# A nanobody on the helical face of a CGGC domain

The binder covers a largely helical surface of a CGGC domain-containing protein from Bacillota, where acidic and other polar side chains lie alongside a hydrophobic leucine and isoleucine. Every structure and binding effect described here is computed rather than measured.

Target sequence: MKIAIIACENTNGTCSTMGCFKAYNNRNKAFSIYEKDEDLEMMAFATCDACSKNSDENLLKTAKKLQESGVKRIHLAVCIIKKCTANRAHEIKQIFENHNIEVIEGTH

Starting nanobody: QVQLVESGGALVQPGGSLRLSCAASGFTVSKYITRWYRQAPGKEREWVAGMLRGGSDTSYEDSVKGRFTISRDDARNTVYLQMNSLKPEDTAVYYCNVIITELYWGQGTQVTVSS

Backbone model:
């Protein structure tokens, strides 16, 4: 299965990406839904200012690229879930779902 | 082809009410995120209200909460903005917007609140 992670653009210096990759590599936390022997392909770790109203075009471009690459599921990193309003998180989910991409809230 | 046509803008007195309409064609409004924006002269376009697909989750900019209501009529494929207790600060061109594979905008409708 081809998957991706979507994380906050401003993780530099305040939030390392190691938590997301550690959870993925260990099939831990939100990645515990996957079997250790499941054939997973991490297609992208994309960062964006997803909570901003100016990010819709970039989210749409990302969703199109992931859909065309055969990505079926994304994980929204914990930083997005904690920084965005609940309504904005729901908007992000619907943008990806309208591209036939399932959205899991959380990484670690 | 995707089209959005706003209507219902008018000159009203402070405290008045208006209902804006956004007639949509080329897509089904209930399948996508729809929004209202406004732009006052010399200012950037600002988000006013939004509605998720399915219509049950709505949100509003703080200055319009309790005064404005976004809604939808799926049979007419039309989005509405009910505007109550209008203030001079609400004077703007109002645009509807939809998020499909791209952002689509209407041409706007003028709302003027003046005594």
């Amino acid at each position: 299965m081809k998957i991706a992670i979507i994380a906050c653009e401003n993780t530099n210096g305040t939030c390392s990406t190691m938590g997301c990759f550690k959870a993925y590599n260990n099939r831990n936390k939100a990645f515990s839904i996957y079997e250790k022997d499941e054939d997973l392909e991490m297609m992208a770790f994309a960062t964006c200012d997803a909570c901003s109203k100016n990010s819709d075009e970039n989210l749409l471009k990302t969703a199109k690229k992931l859909q065309e690459s055969g990505v079926k599921r994304i994980h929204l990193a914990v930083c997005i879930i904690k920084k965005c309003t609940a309504n904005r998180a729901h908007e992000i989910k619907q943008i990806f779902e309208n591209h036939n991409i399932e959205v899991i809230e959380g990484t670690h | 082809q995707v089209q959005l046509v706003e209507s219902g803008g008018a000159l009203v007195q402070p405290g008045g009410s208006l209902r804006l309409s956004c007639a949509a064609s080329g897509f089904t409004v209930s399948k996508y995120i729809t929004r209202w924006y406004r732009q006052a002269p010399g200012k950037e376009r600002e988000w006013v209200a939004g509605m998720l697909r399915g219509g049950s989750d709505t949100s509003y900019e703080d200055s319009v909460k309790g005064r404005f209501t976004i809604s939808r009529d799926d049979a007419r494929n039309t989005v509405y903005l009910q505007m109550n207790s209008l203030k001079p600060e609400d004077t703007a061109v109002y645009y509807c917007n939809v998020i499909i594979t791209e952002l689509y905008w209407g041409q706007g409708t003028q709302v003027t609140v003046s005594s």

Numbering runs sequentially along each chain, without an antibody scheme. Each variant is made from the best design so far, and all edits are in the nanobody's binding loops, CDR1 to CDR3.

## CDR3 and the surface around target Leu60

Predicted binding under the CDR3 edit leucine 103 to aspartate is greatly impaired. The leucine rests against target Asp56, Glu57 and Leu60, whereas the variant has no reliable placement on the target. Aspartate probably both removes a nonpolar contact and brings negative charge to an acidic patch.

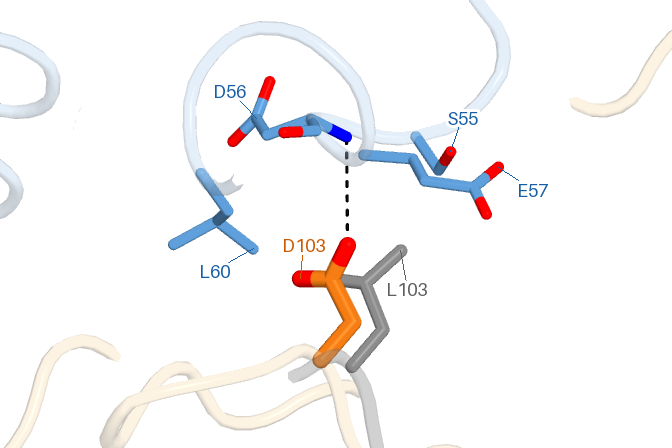
Leucine 103 to aspartate beside target Asp56, Glu57 and Leu60, with the old side chain gray, the new one orange and target residues blue. Each close-up shows one of several predicted models, with close polar atoms joined by dashes; the description keeps to bonds found in a majority of the models.

With aspartate 57 to threonine and leucine 103 to arginine, modelled binding suffers badly. The binder's Asp57, in CDR2, starts out hydrogen-bonded to target His90. Arginine might seem suited to the acidic patch, but no dependable complex emerges, and the effects of the two edits cannot be separated.

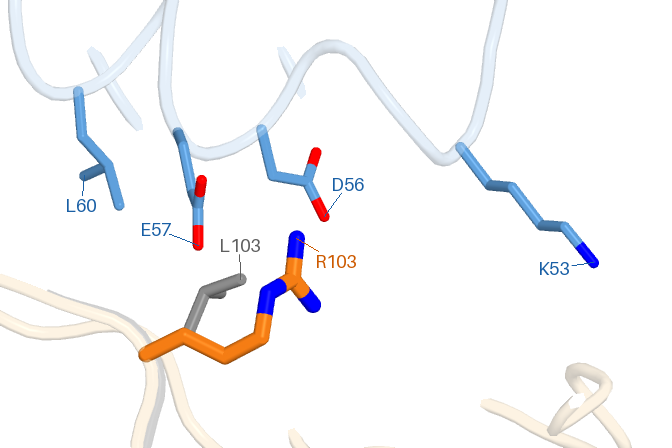
Leucine 103 to arginine, laid onto the earlier design's pose, near target Lys53, Asp56, Glu57 and Leu60.

With isoleucine 100 to methionine in place, the nanobody is expected to bind better, and the edit is carried forward. Either side chain only grazes target Leu60 and His99, while the binder's Arg35 gains a contact with target Lys53. Flexible, unbranched methionine may let CDR3 settle differently, but its own contacts do not explain the gain.

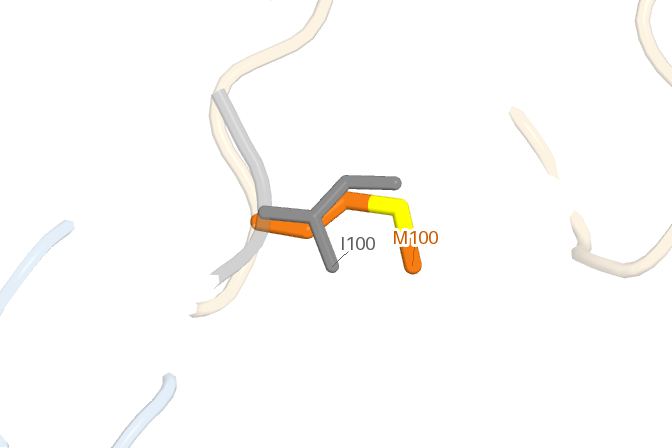
Isoleucine 100 to methionine, with no target residue close enough to be drawn.

The variant containing glycine 54 to leucine and glutamate 102 to isoleucine is predicted to bind more loosely. Position 54, in CDR2, has no lasting target contact before or after, and position 102 only brushes target Leu60. The binder's Arg53 even gains a hydrogen bond to target Gln94, so the contacts leave the decline unexplained.

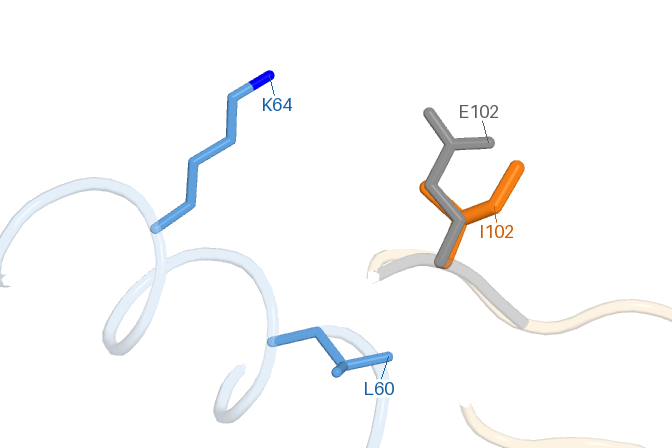
Glutamate 102 to isoleucine near target Leu60 and Lys64.

When glutamate 102 to tryptophan and leucine 103 to tryptophan enter together, computed affinity falls steeply. The original pair lies by target Leu60, with Leu103 making the closer contact. Adjacent indole rings may be too bulky here, though the new complex is too uncertain to show this.

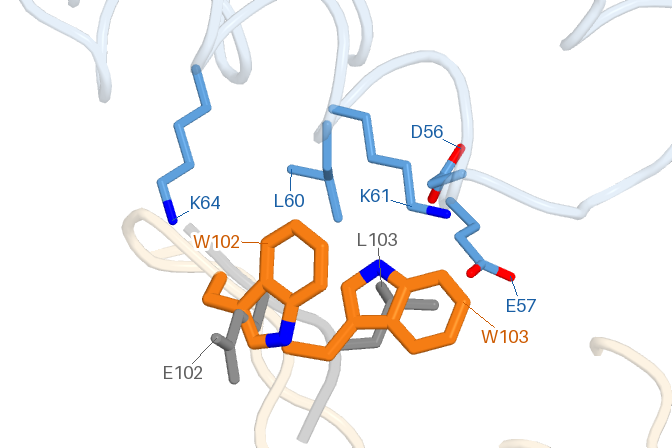
Glutamate 102 and leucine 103, each changed to tryptophan, near target Asp56, Glu57, Leu60 and Lys64.

## CDR1, CDR2 and the helix bearing target Gln94

Under isoleucine 33 to threonine and arginine 53 to threonine, predicted binding is severely weakened. Ile33, in CDR1, lies against target Glu91 and Gln94. Arg53, in CDR2, holds target Gln94 through packing and a backbone hydrogen bond, forms a salt bridge with target Glu97 and hydrogen-bonds to target Asn98. Threonines offer less surface and reach, which may be why no convincing complex forms.

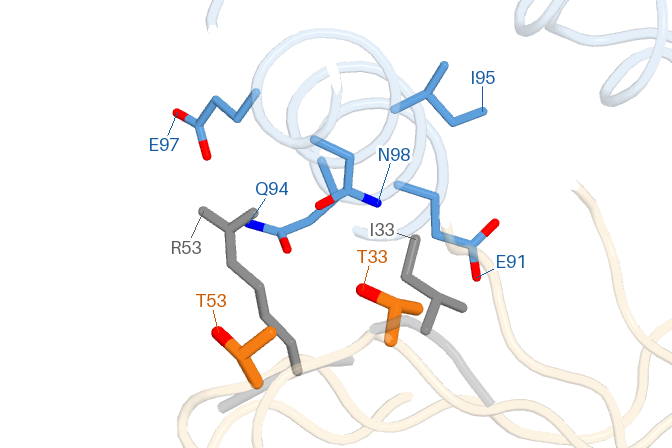
Isoleucine 33 and arginine 53, each changed to threonine, near target Glu91, Gln94, Glu97 and Asn98.

With leucine 52 to valine and leucine 103 to phenylalanine, modelled binding suffers heavily. The binder's Leu52 nestles against target His90, Glu91 and Gln94, while Leu103 covers the acidic patch. Both replacements are hydrophobic, yet the variant cannot be placed reliably, suggesting that shape matters at one site or both.

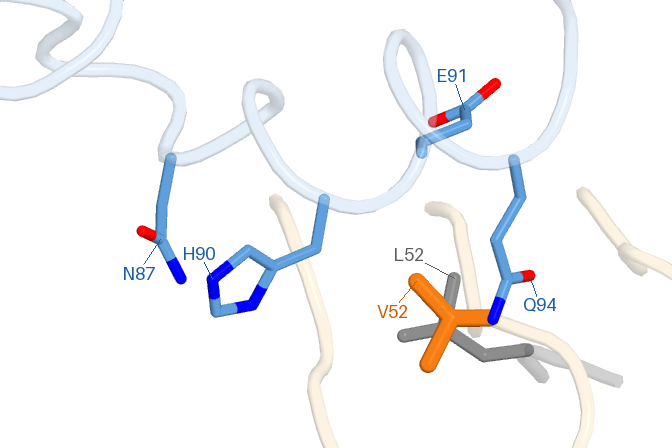
Leucine 52 to valine beside target His90, Glu91 and Gln94.

Carrying leucine 52 to threonine and leucine 103 to valine, the nanobody is expected to bind far worse. Both new side chains are shorter and branch next to the backbone. They may fall short of the surfaces the leucines cover, although their contacts remain unresolved.

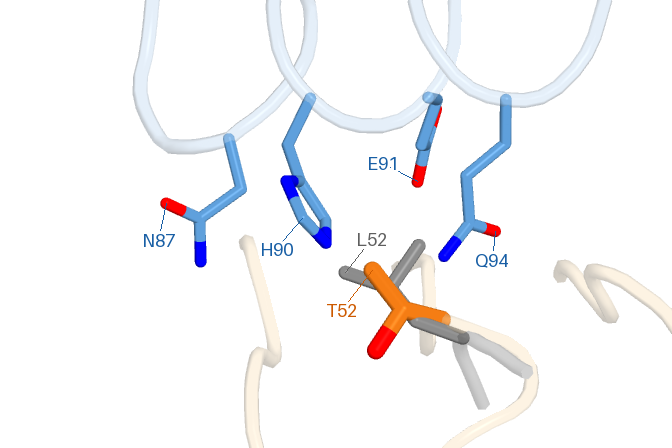
Leucine 52 to threonine beside target His90, Glu91 and Gln94.

The variant with leucine 52 to glycine and leucine 103 to serine is predicted to bind much more loosely. It has no well-defined position on the target, consistent with stripping nonpolar surface from separate parts of the interface at once.

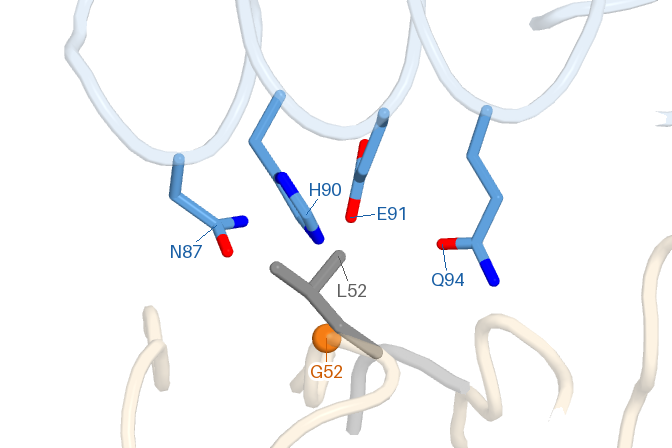
Leucine 52 to glycine beside target His90, Glu91 and Gln94.

## Around target Glu97, Asn98 and His99

When threonine 101 to lysine is put into CDR3, computed affinity drops sharply. The threonine sits against target His99, and with lysine no trustworthy arrangement is found. A long, positively charged side chain seems a poor partner for this histidine and its surroundings.

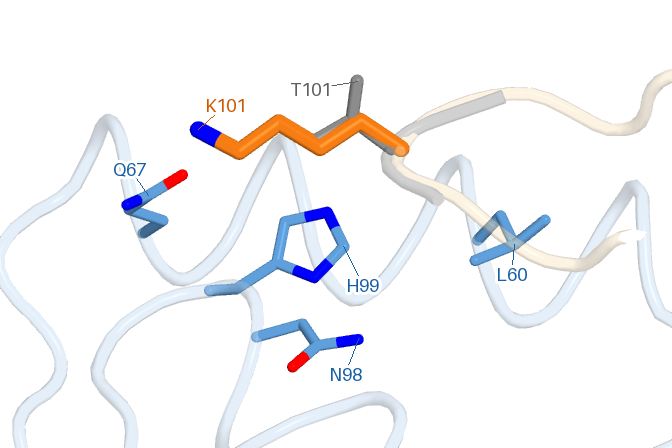
Threonine 101 to lysine near target Leu60, Gln67, Asn98 and His99.

Predicted binding under arginine 53 to phenylalanine and glycine 54 to serine is greatly impaired. Phenylalanine cannot reproduce arginine's polar bonds to target Glu97 and Asn98. The glycine has no stable target contact, but serine could restrict the loop. With the bound geometry uncertain, either edit may contribute.

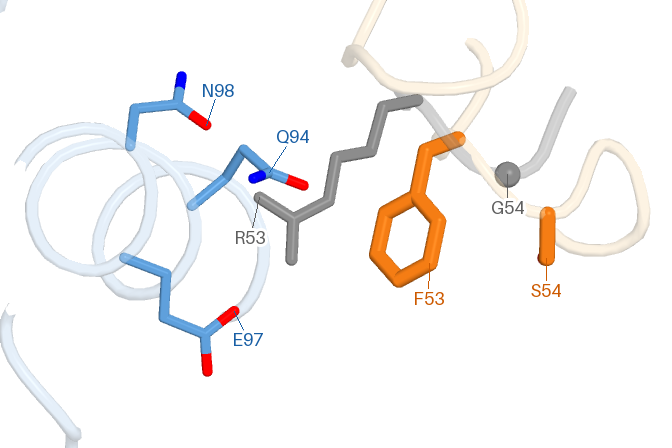
Arginine 53 to phenylalanine and glycine 54 to serine near target Gln94, Glu97 and Asn98.

## CDR2 and its neighbours along the target helix

With leucine 52 to isoleucine alone, modelled binding suffers. Isoleucine keeps the contacts with target His90 and Gln94 but loses target Glu91. Since the side chains are isomers, the position of the branch appears to matter.

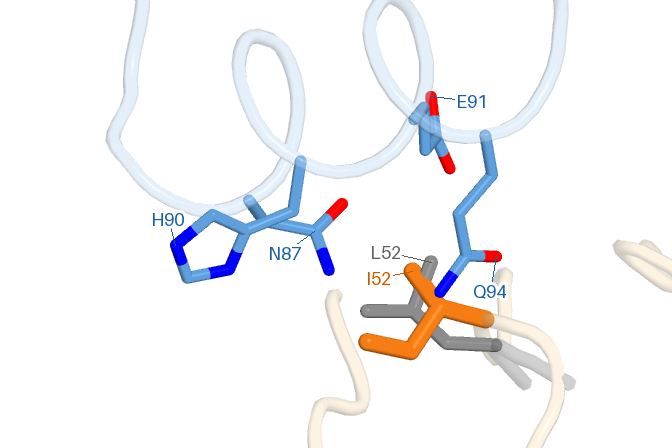
Leucine 52 to isoleucine beside target His90, Glu91 and Gln94.

With threonine 34 to serine and aspartate 57 to glutamate in place, the nanobody is expected to bind better, and both edits join Met100. In the preceding best design, Asp57 no longer holds a steady contact, whereas Glu57 hydrogen-bonds to target Asn87 and His90. Position 34, in CDR1, has no persistent contact either way, and the binder's Arg35 loses its packing against target Lys53. Glutamate's extra reach is a plausible cause, but the pairing leaves that unproven.

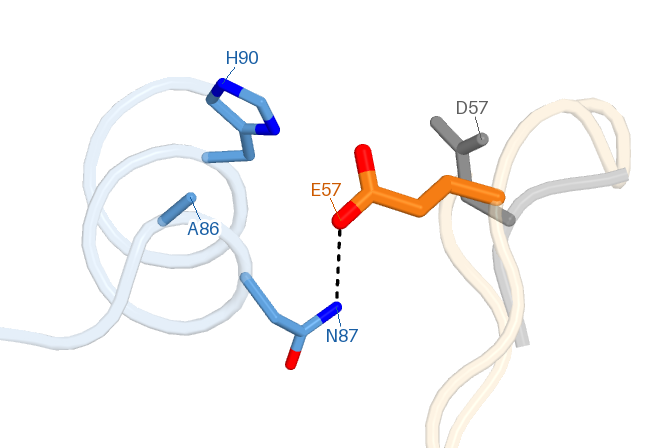
Aspartate 57 to glutamate near target Ala86, Asn87 and His90.

The variant containing arginine 53 to serine is predicted to bind more loosely. Serine still hydrogen-bonds to target Gln94 but gives up the packing there, along with the salt bridge to target Glu97 and the hydrogen bond to target Asn98. Arginine's length and charge both seem useful.

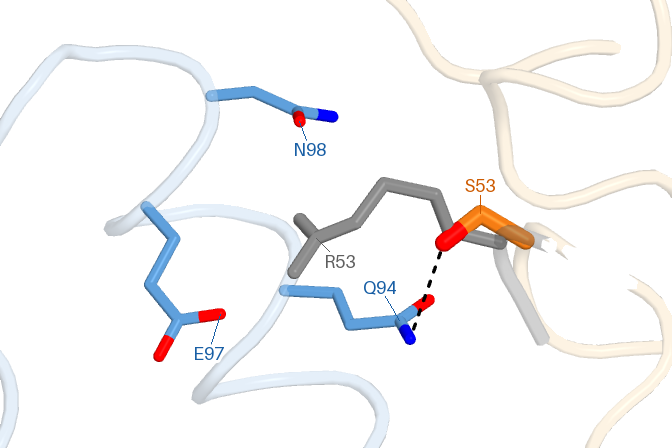
Arginine 53 to serine near target Gln94, Glu97 and Asn98.

When isoleucine 33 to leucine and arginine 53 to asparagine are introduced, computed affinity falls a long way. Leu33 still meets target Glu91 and Gln94, but Asn53 is left hydrogen-bonding only to target Gln94. The binder's Leu52 loses target Glu91, and its Glu57 loses the bond to target Asn87. New contacts from binder Tyr32 and Ile99 to target Asn98 evidently do not compensate.

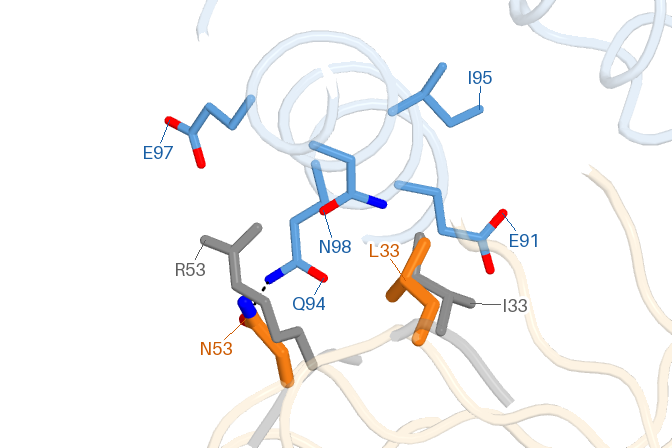
Isoleucine 33 to leucine and arginine 53 to asparagine near target Glu91, Gln94, Glu97 and Asn98.

Under isoleucine 33 to leucine and leucine 52 to glycine, predicted binding is much poorer, with no clear bound orientation. Both original residues press against target Glu91 and Gln94, so reshaping one side chain and deleting the other probably dismantles a shared surface.

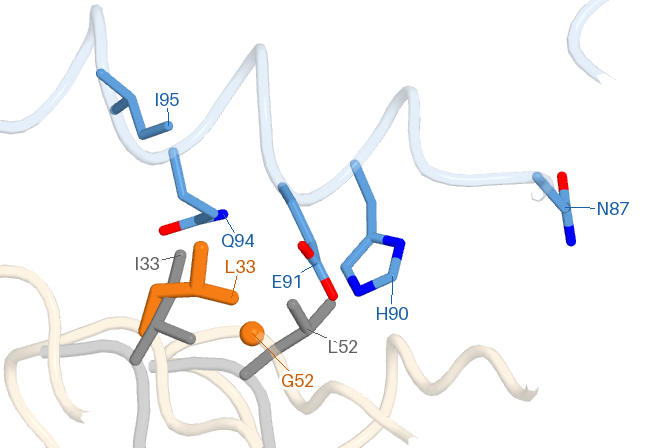
Isoleucine 33 to leucine and leucine 52 to glycine near target His90, Glu91, Gln94 and Ile95.

## Target His99 and the charged surface

With arginine 53 to threonine and threonine 101 to tyrosine, modelled binding suffers and the nanobody shifts on the target. Thr101 only skims target Leu60 and His99 in the best design so far, while tyrosine lies against target Asn98 and His99 and hydrogen-bonds to target Gln67. Thr53, however, keeps just a glancing contact with target Gln94.

Elsewhere, binder Leu52 trades target Glu91 and Gln94 for Asn87, to which binder Glu57 loses its bond. Binder Ile99 reaches target Glu91, and the Met100 backbone bonds to target Asn98. The losses in CDR2 seem to outweigh the gains in CDR3.

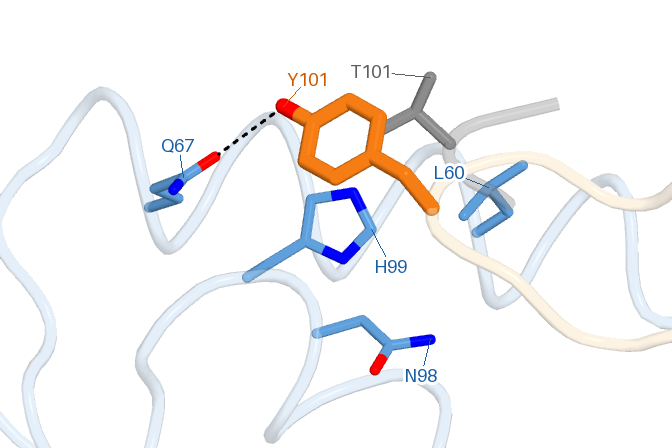
Threonine 101 to tyrosine near target Leu60, Gln67, Asn98 and His99.

With arginine 35 to lysine and threonine 101 to phenylalanine in place, the nanobody is expected to bind better, and both edits are kept. Lys35, in CDR1, preserves the salt bridges to target Asp56 and Glu91, although it remains near the like charge of target Arg88 and now approaches that of target Lys53. Phe101 turns a light touch on target His99 into packing, and binder Ile99 gains contact with target Asp56. An aromatic ring may suit the histidine, but neither edit is tested alone.

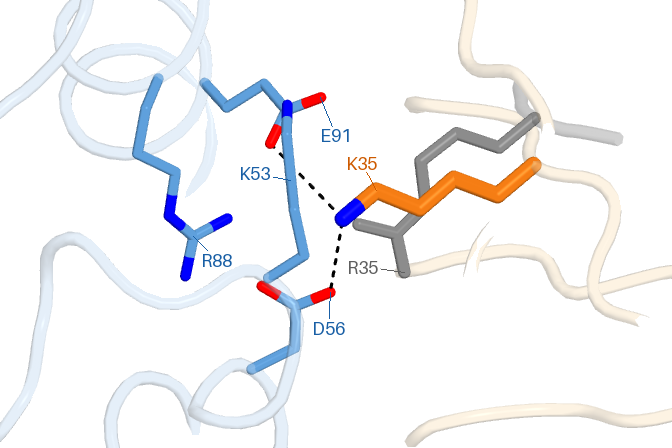
Arginine 35 to lysine among target Lys53, Asp56, Arg88 and Glu91.

## The whole interface

This variant is the best design overall, differing from the start by Ser34, Lys35, Glu57, Met100 and Phe101. Its predicted binding is far better than the starting nanobody's, with moderate confidence in the modelled interface.

Final sequence: QVQLVESGGALVQPGGSLRLSCAASGFTVSKYISKWYRQAPGKEREWVAGMLRGGSETSYEDSVKGRFTISRDDARNTVYLQMNSLKPEDTAVYYCNVIMFELYWGQGTQVTVSS

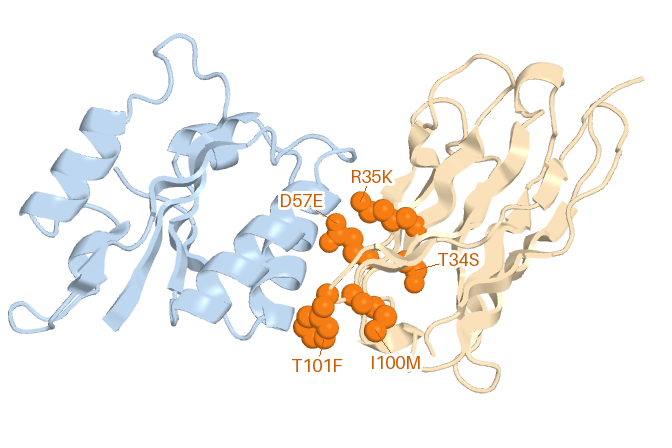
The final complex, with the target pale blue, the binder pale orange and the side chains that differ from the start as orange spheres.

The predictions favor a binder that lays Ile33 and Leu52 against target Glu91 and Gln94, with the long, positive Arg53 reaching target Glu97 and Asn98. Across the interface, aliphatic Ile99 and Leu103 cover target Leu60, and a positive side chain at binder position 35 bridges target Asp56 and Glu91. Methionine is preferred to isoleucine at position 100. Glutamate at 57, facing target Asn87 and His90, and phenylalanine at 101, facing target His99, are each supported only as part of a pair of edits.

The predictions argue against shortening Arg53, moving the branch of Leu52, or placing lysine at 101 or aspartate at 103. Every variant that replaces Ile33, Leu52, Arg53 or Leu103 fares worse, though Ile33 is never changed alone. Polar as this surface is, it appears to need closely fitted nonpolar side chains as well as complementary charges.